# Substitutions in a minibinder against a DUF2285 domain-containing protein

The target was a DUF2285 domain-containing protein from Hyphomicrobiales.

Target sequence: MPKQPNSHIANAAPTSSVPTGYDEDRMLTYIRLLDASAEGTDWREVARIVLHIDPEREPERAFRAWATHLARARWMTRKRNELRQLHDEWWG

Starting binder sequence: SKSKEEIELALFFLLMFKYRIKKLRKSGKNAEEEIKEAEKKMEAVKNDLPEKIRKEFIKKLMQ

Co-folded model of the target and the binder:
Amino acid sequence: MPKQPNSHIANAAPTSSVPTGYDEDRMLTYIRLLDASAEGTDWREVARIVLHIDPEREPERAFRAWATHLARARWMTRKRNELRQLHDEWWG
Amino acid sequence: SKSKEEIELALFFLLMFKYRIKKLRKSGKNAEEEIKEAEKKMEAVKNDLPEKIRKEFIKKLMQ
């Protein structure tokens, strides 16, 4: 059986209080979501292009994936600024 | 143009991989494959940053 790539986007982003292996595997996806948000790109196009979910075929799944992953990306950005005293726990 | 959040998240992941490699090297175990994989992920993030920001921010944060 062929190996399944780690390119599949979960229906919702993790809610863990620390970064996970899933977050690591999706790091460029999160970065692209923030870039698209800063440019005001329509969420449907973001879901299609960045998350590879067809918003016309699966509109509820596409929206939930986009919204939760964008929120997750912003959370990680904020946590970096707030967790300076805890960075060794996360990074080392 | 790159947003501040985008750059901060990229640097977050770069630091995570830097400390993972440091920890793996300190473990004394055979971790060459894990280190190589982490280095590949770091390169992917670095290549996503603008060149000027890449040199200044990576140098500052990876020291």

All structures and effects on binding were computed rather than measured, with each outcome reflecting a prediction model's assessment of the interface.

## 1. Ala10Val, Phe12Lys, Leu15Gln

The starting binder served as the first template. In its first helix, Phe12 lay against target Pro19, Met76, Arg80, Trp90 and Trp91, while Ala10 and Leu15 grazed target Ile31 and Arg80, respectively. Predicted affinity was lower for the mutant, which could not be placed reliably. A charged lysine in a largely nonpolar pocket was a plausible cause, though it was not tested alone.

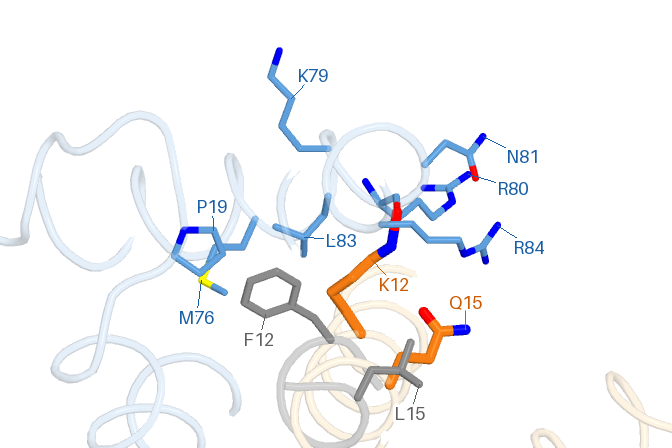
Phe12Lys and Leu15Gln near target Pro19, Met76 and Arg80, with old side chains gray, new ones orange and target residues blue. Each close-up shows one of several predicted models, with close polar atoms joined by dashes; the description keeps to bonds found in a majority of the models.

## 2. Leu9Tyr, Leu11Phe, Leu15Met

Binder Leu9 nestled among target Tyr30, Ile31, Leu34, Ala73 and Met76, whereas its helix neighbours Leu11 and Leu15 only brushed target Arg80. The substitutions lowered predicted affinity and left the binding mode uncertain. Tyrosine may have been too large and polar for the pocket.

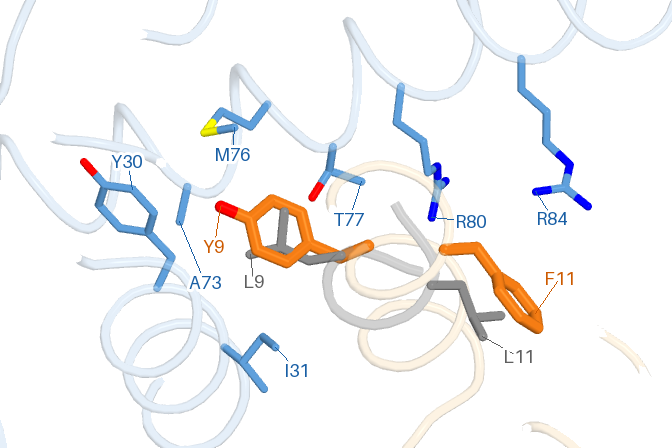
Leu9Tyr and Leu11Phe with target Tyr30, Ile31, Met76 and Arg80.

## 3. Phe12Leu, Phe17Ile, Ala44Ile

Besides the pocket residue Phe12, this mutant replaced Phe17, which contacted target Glu24 and Met27, and Ala44 of helix 2, which skimmed target Met27 and Leu28. Predicted affinity was essentially unchanged. Leu12 retained only target Met76 and Arg80, Ile17 kept both partners, and Ile44 rested on target Leu28. Smaller hydrophobic residues seemed tolerable at 12 and 17, although Ile44 may have compensated.

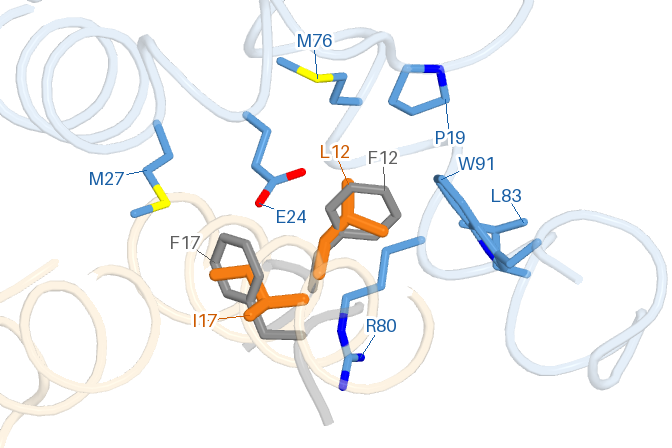
Phe12Leu and Phe17Ile with target Glu24, Met27, Met76 and Arg80.

## 4. Ser1Arg, Asp48Met, Leu61Gln

Asp48, in binder helix 2, touched target Leu28 and formed a salt bridge with target Arg32. Ser1 scarcely reached target Asp35 and Glu39, and Leu61 in helix 3 had no consistent partner. The mutant roughly matched the template in predicted affinity. Met48 lay against target Leu28 and Ile31, so nonpolar contact perhaps offset the lost salt bridge.

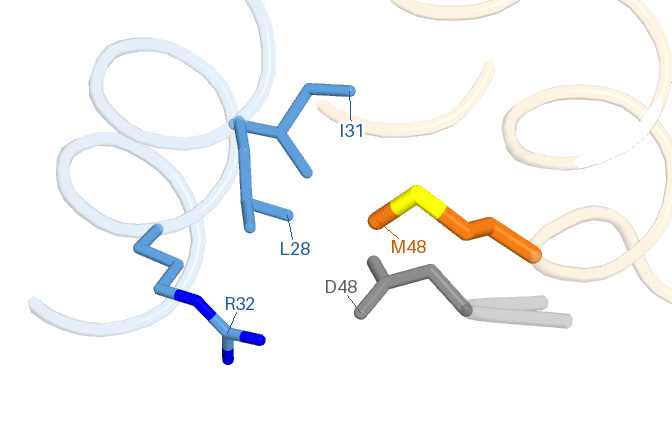
Asp48Met with target Leu28, Ile31 and Arg32.

## 5. Phe17Trp

Binder Phe17 rested on target Glu24 and Met27. With tryptophan there, predicted affinity was lower, and no dependable complex emerged. Since isoleucine had been tolerated in mutant 3, the site probably lacked room for the larger ring.

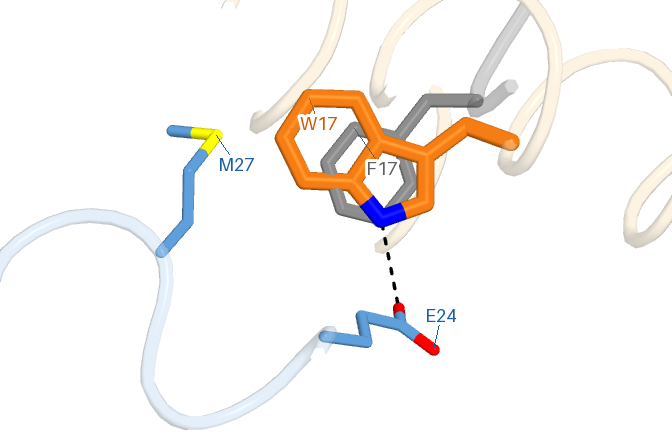
Phe17Trp with target Glu24 and Met27.

## 6. Glu6Ser

Glu6, early in binder helix 1, contacted target Ile31 and Asp35, bringing two negative charges together. Predicted affinity was much higher with serine, and this mutant became the template. Ser6 hydrogen-bonded to target Asp35 and fitted against target Ile31 and Leu34. Binder Lys2 gained a salt bridge to the same aspartate, and binder Ser1 a backbone hydrogen bond to target Glu39. The small hydroxyl side chain likely turned a repulsion into an attraction.

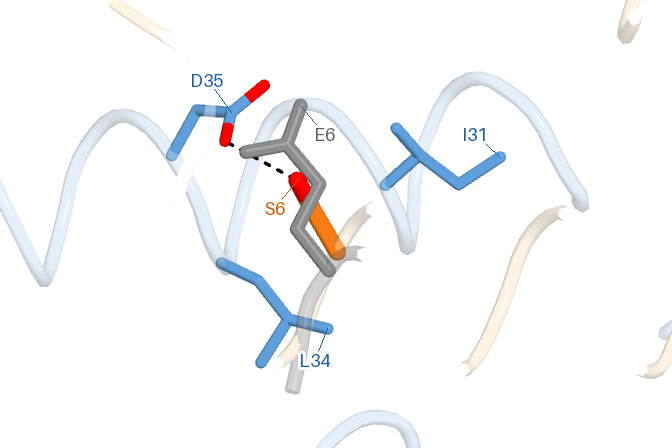
Glu6Ser with target Ile31, Leu34 and Asp35.

## 7. Ser3Gln, Phe12Trp, Val45Trp

In the new template, loop residue Ser3 hydrogen-bonded to target Asp35, Phe12 met target Pro19 and Arg80, and Val45 of helix 2 touched target Met27. The mutant had much lower predicted affinity and no well-defined placement. Crowding by either tryptophan or disrupted hydrogen bonding could have been responsible.

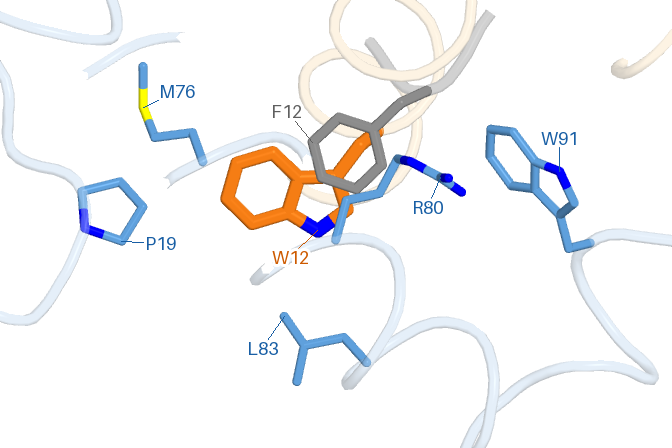
Phe12Trp with target Pro19, Met76, Arg80 and Trp91.

## 8. Asp48Glu

Binder Asp48 now touched target Leu28 and sat near the like charge of target Asp35. Lengthening it gave higher predicted affinity, and the substitution was kept. Glu48 formed a salt bridge with target Arg32 and contacted target Leu28 and Ile31. The extra methylene apparently allowed both charge pairing and packing, whereas methionine had offered only packing.

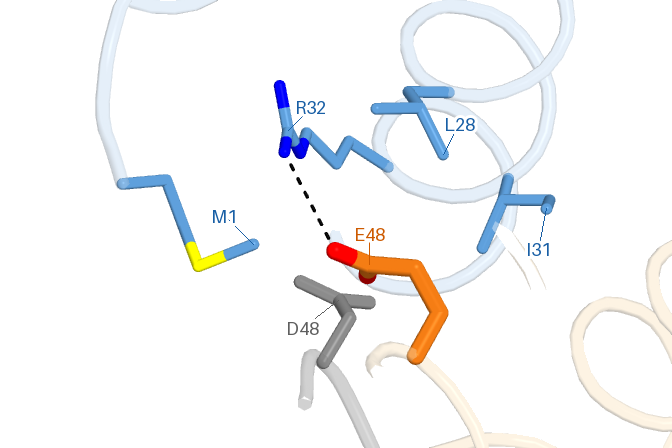
Asp48Glu with target Leu28, Ile31 and Arg32.

## 9. Ser6Asn

Binder Ser6 sat against target Ile31 and Leu34 while hydrogen-bonding to target Asp35. Predicted affinity was lower with asparagine. Asn6 kept the hydrogen bond but lost the packing, and binder Lys2 and Ser3 lost interactions with that aspartate. Despite gains elsewhere, including a salt bridge from binder Glu5 to target Arg74, the larger residue probably spoiled a close fit.

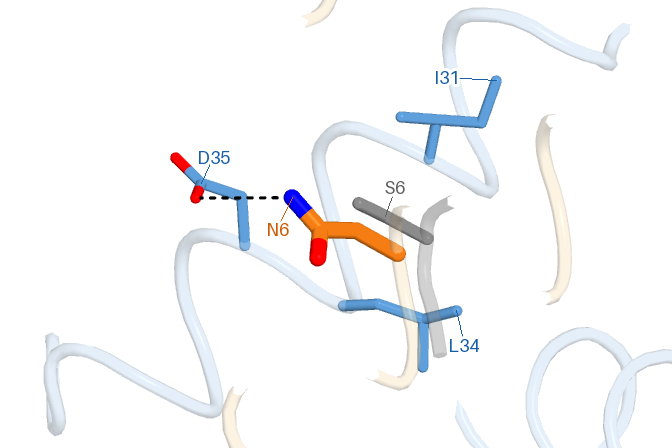
Ser6Asn with target Ile31, Leu34 and Asp35.

## 10. Lys2Glu, Ala10Ser, Arg20Lys

Binder Lys2 and Arg20 formed salt bridges with target Asp35 and Glu24, respectively, and Ala10 grazed target Ile31. Together the substitutions left predicted affinity much lower. Lys20 preserved its bridge and Ser10 remained marginal, but Glu2 lost its pairing and touched target Ala38 instead. Charge reversal beside target Asp35 was the likeliest contributor.

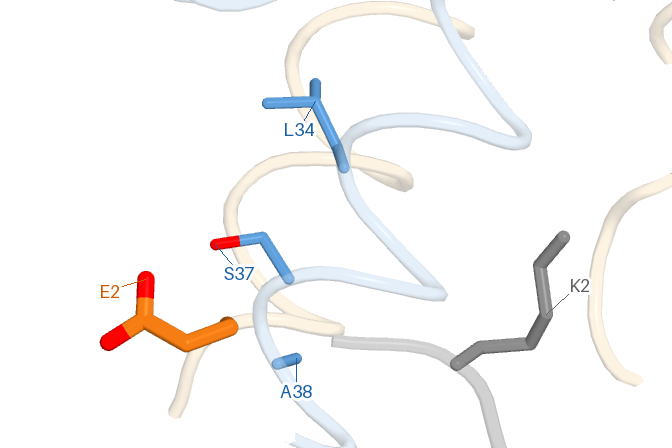
Lys2Glu near target Leu34, Ser37 and Ala38, with the old binder overlaid on the new pose.

## 11. Phe13Lys

Phe13, midway along binder helix 1, contacted target Met27 and Met76. This single substitution made predicted affinity much lower, with no reliable docking. Lysine presumably removed the ring's packing and put a charge between two nonpolar side chains.

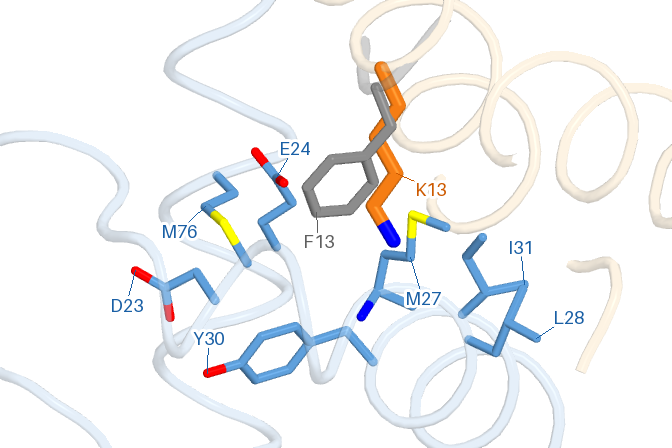
Phe13Lys near target Asp23, Met27 and Met76, with the mutant overlaid on the template's pose.

## 12. Ser1Thr, Glu8Asp, Arg20Phe

Binder Glu8 paired with target Arg80 and binder Arg20 with target Glu24, while Ser1 lightly touched target Asp35 and Glu39. Predicted affinity fell far below the template's. Thr1 and Asp8 kept their predecessors' contacts, but Phe20 found no stable partner. Loss of the salt bridge to target Glu24 may therefore have mattered most.

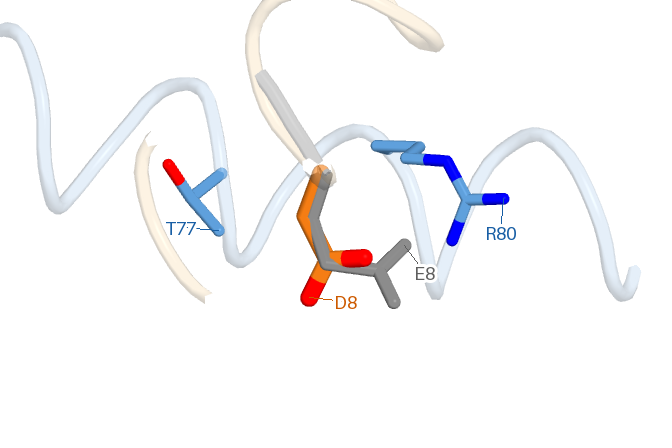
Glu8Asp with target Thr77 and Arg80.

## 13. Leu9Met, Phe13Tyr, Gln63Asn

Binder Leu9 filled its hydrophobic pocket, Phe13 spanned target Met27 and Met76, and terminal Gln63 made no lasting contact. The result was much lower predicted affinity. Met9 kept the same neighbours, while Tyr13 hydrogen-bonded to the backbone of target Asp23 and lost target Met76. Burying a hydroxyl or introducing a more flexible methionine may have been costly, but the contacts did not readily explain so large a drop.

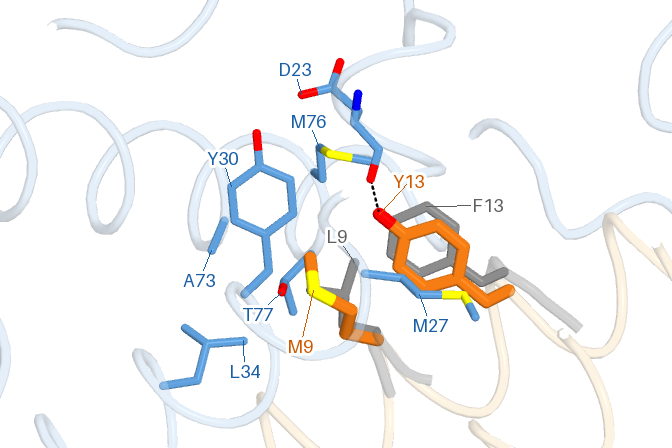
Leu9Met and Phe13Tyr with target Asp23, Met27, Tyr30 and Met76.

## 14. Leu15Glu, Leu49Phe, Lys60Arg

Binder Leu15 (helix 1), Leu49 (a loop) and Lys60 (helix 3) all lacked persistent target contacts. Predicted affinity was higher, and all three substitutions entered the template. Glu15 formed a salt bridge with target Arg80 and leaned on target Trp91, while Phe49 reached target Ile31. Either could have helped, whereas Arg60 approached the like charges of target Arg80 and Arg84 and offered no evident benefit.

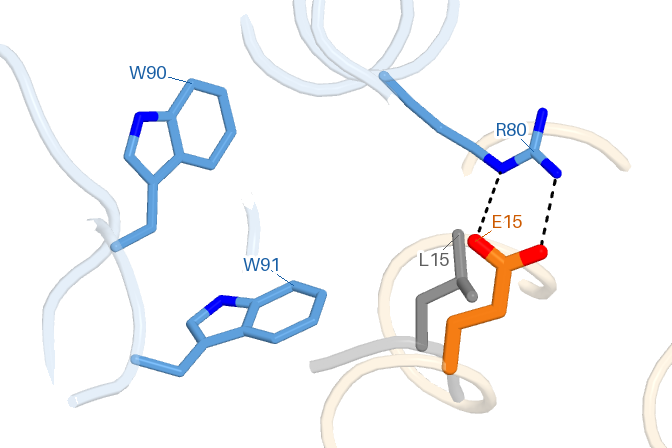
Leu15Glu with target Arg80, Trp90 and Trp91.

## 15. Tyr19Asn

Tyr19, late in binder helix 1, lay against target Asp88 and Trp91. Asparagine left predicted affinity about the same and was not adopted. It made no consistent contact, suggesting that the ring contributed little.

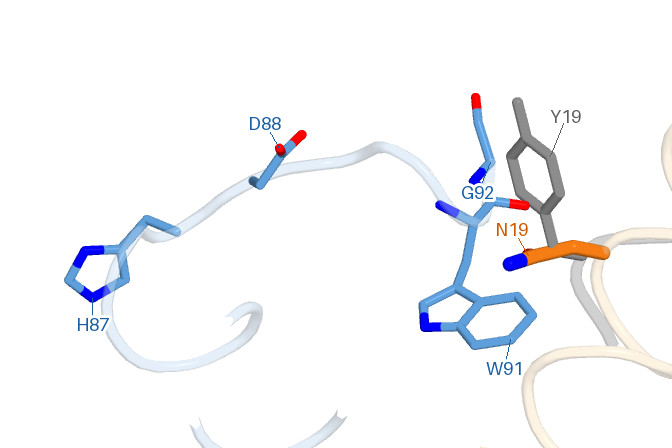
Tyr19Asn with target His87, Asp88 and Trp91.

## 16. Tyr19Asp

The same tyrosine, still against target Asp88 and Trp91, was replaced with an acid. Predicted affinity was comparable to that of the template, which was retained. Asp19 also failed to engage the target, consistent with a permissive edge position.

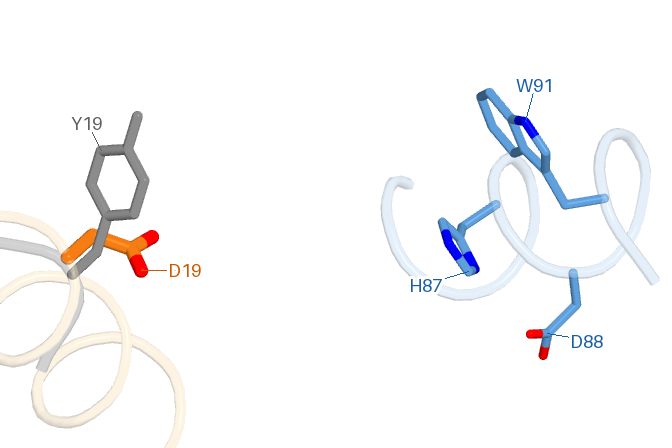
Tyr19Asp with target His87, Asp88 and Trp91.

## Final design and target preferences

The best design was mutant 14, which carried Glu6Ser, Leu15Glu, Asp48Glu, Leu49Phe and Lys60Arg. Its interface was confidently modelled, and its predicted affinity was much higher than the starting binder's.

Final sequence: SKSKESIELALFFLEMFKYRIKKLRKSGKNAEEEIKEAEKKMEAVKNEFPEKIRKEFIKRLMQ

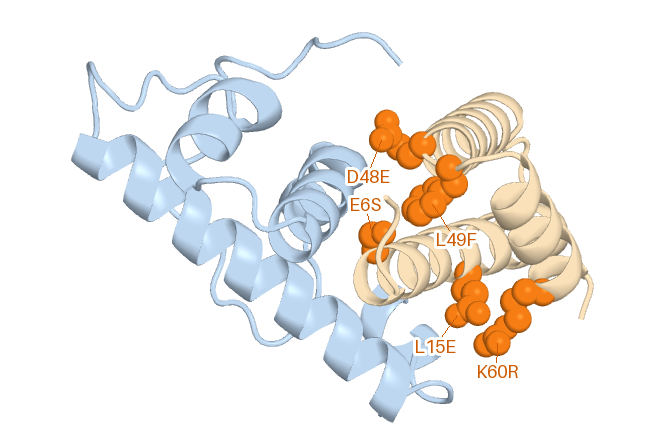
The final complex, with the target pale blue, the binder pale orange and side chains that differ from the start as orange spheres.

The predictions favored a hydrophobic face on binder helix 1, with Leu9, Phe12, Phe13 and Phe17 covering the surface around target Met27, Ile31 and Met76. Smaller nonpolar residues were tolerated at 12 and 17 in one combination, and the ring at 19 was dispensable.

Around this core, they favored a small hydrogen-bond donor at binder position 6 and complementary charges: Lys2 for target Asp35, a basic residue at 20 for target Glu24, and Glu48 for target Arg32. Binder Glu15 and Phe49 were supported only as part of a group.

They disfavored lysine at binder position 13, tryptophan at 17, and glutamate or asparagine at 6. Less directly, the combined mutants argued against replacing Leu9, placing tyrosine at 13, adding charge or bulk at 12, and removing the positive charge at 2 or 20.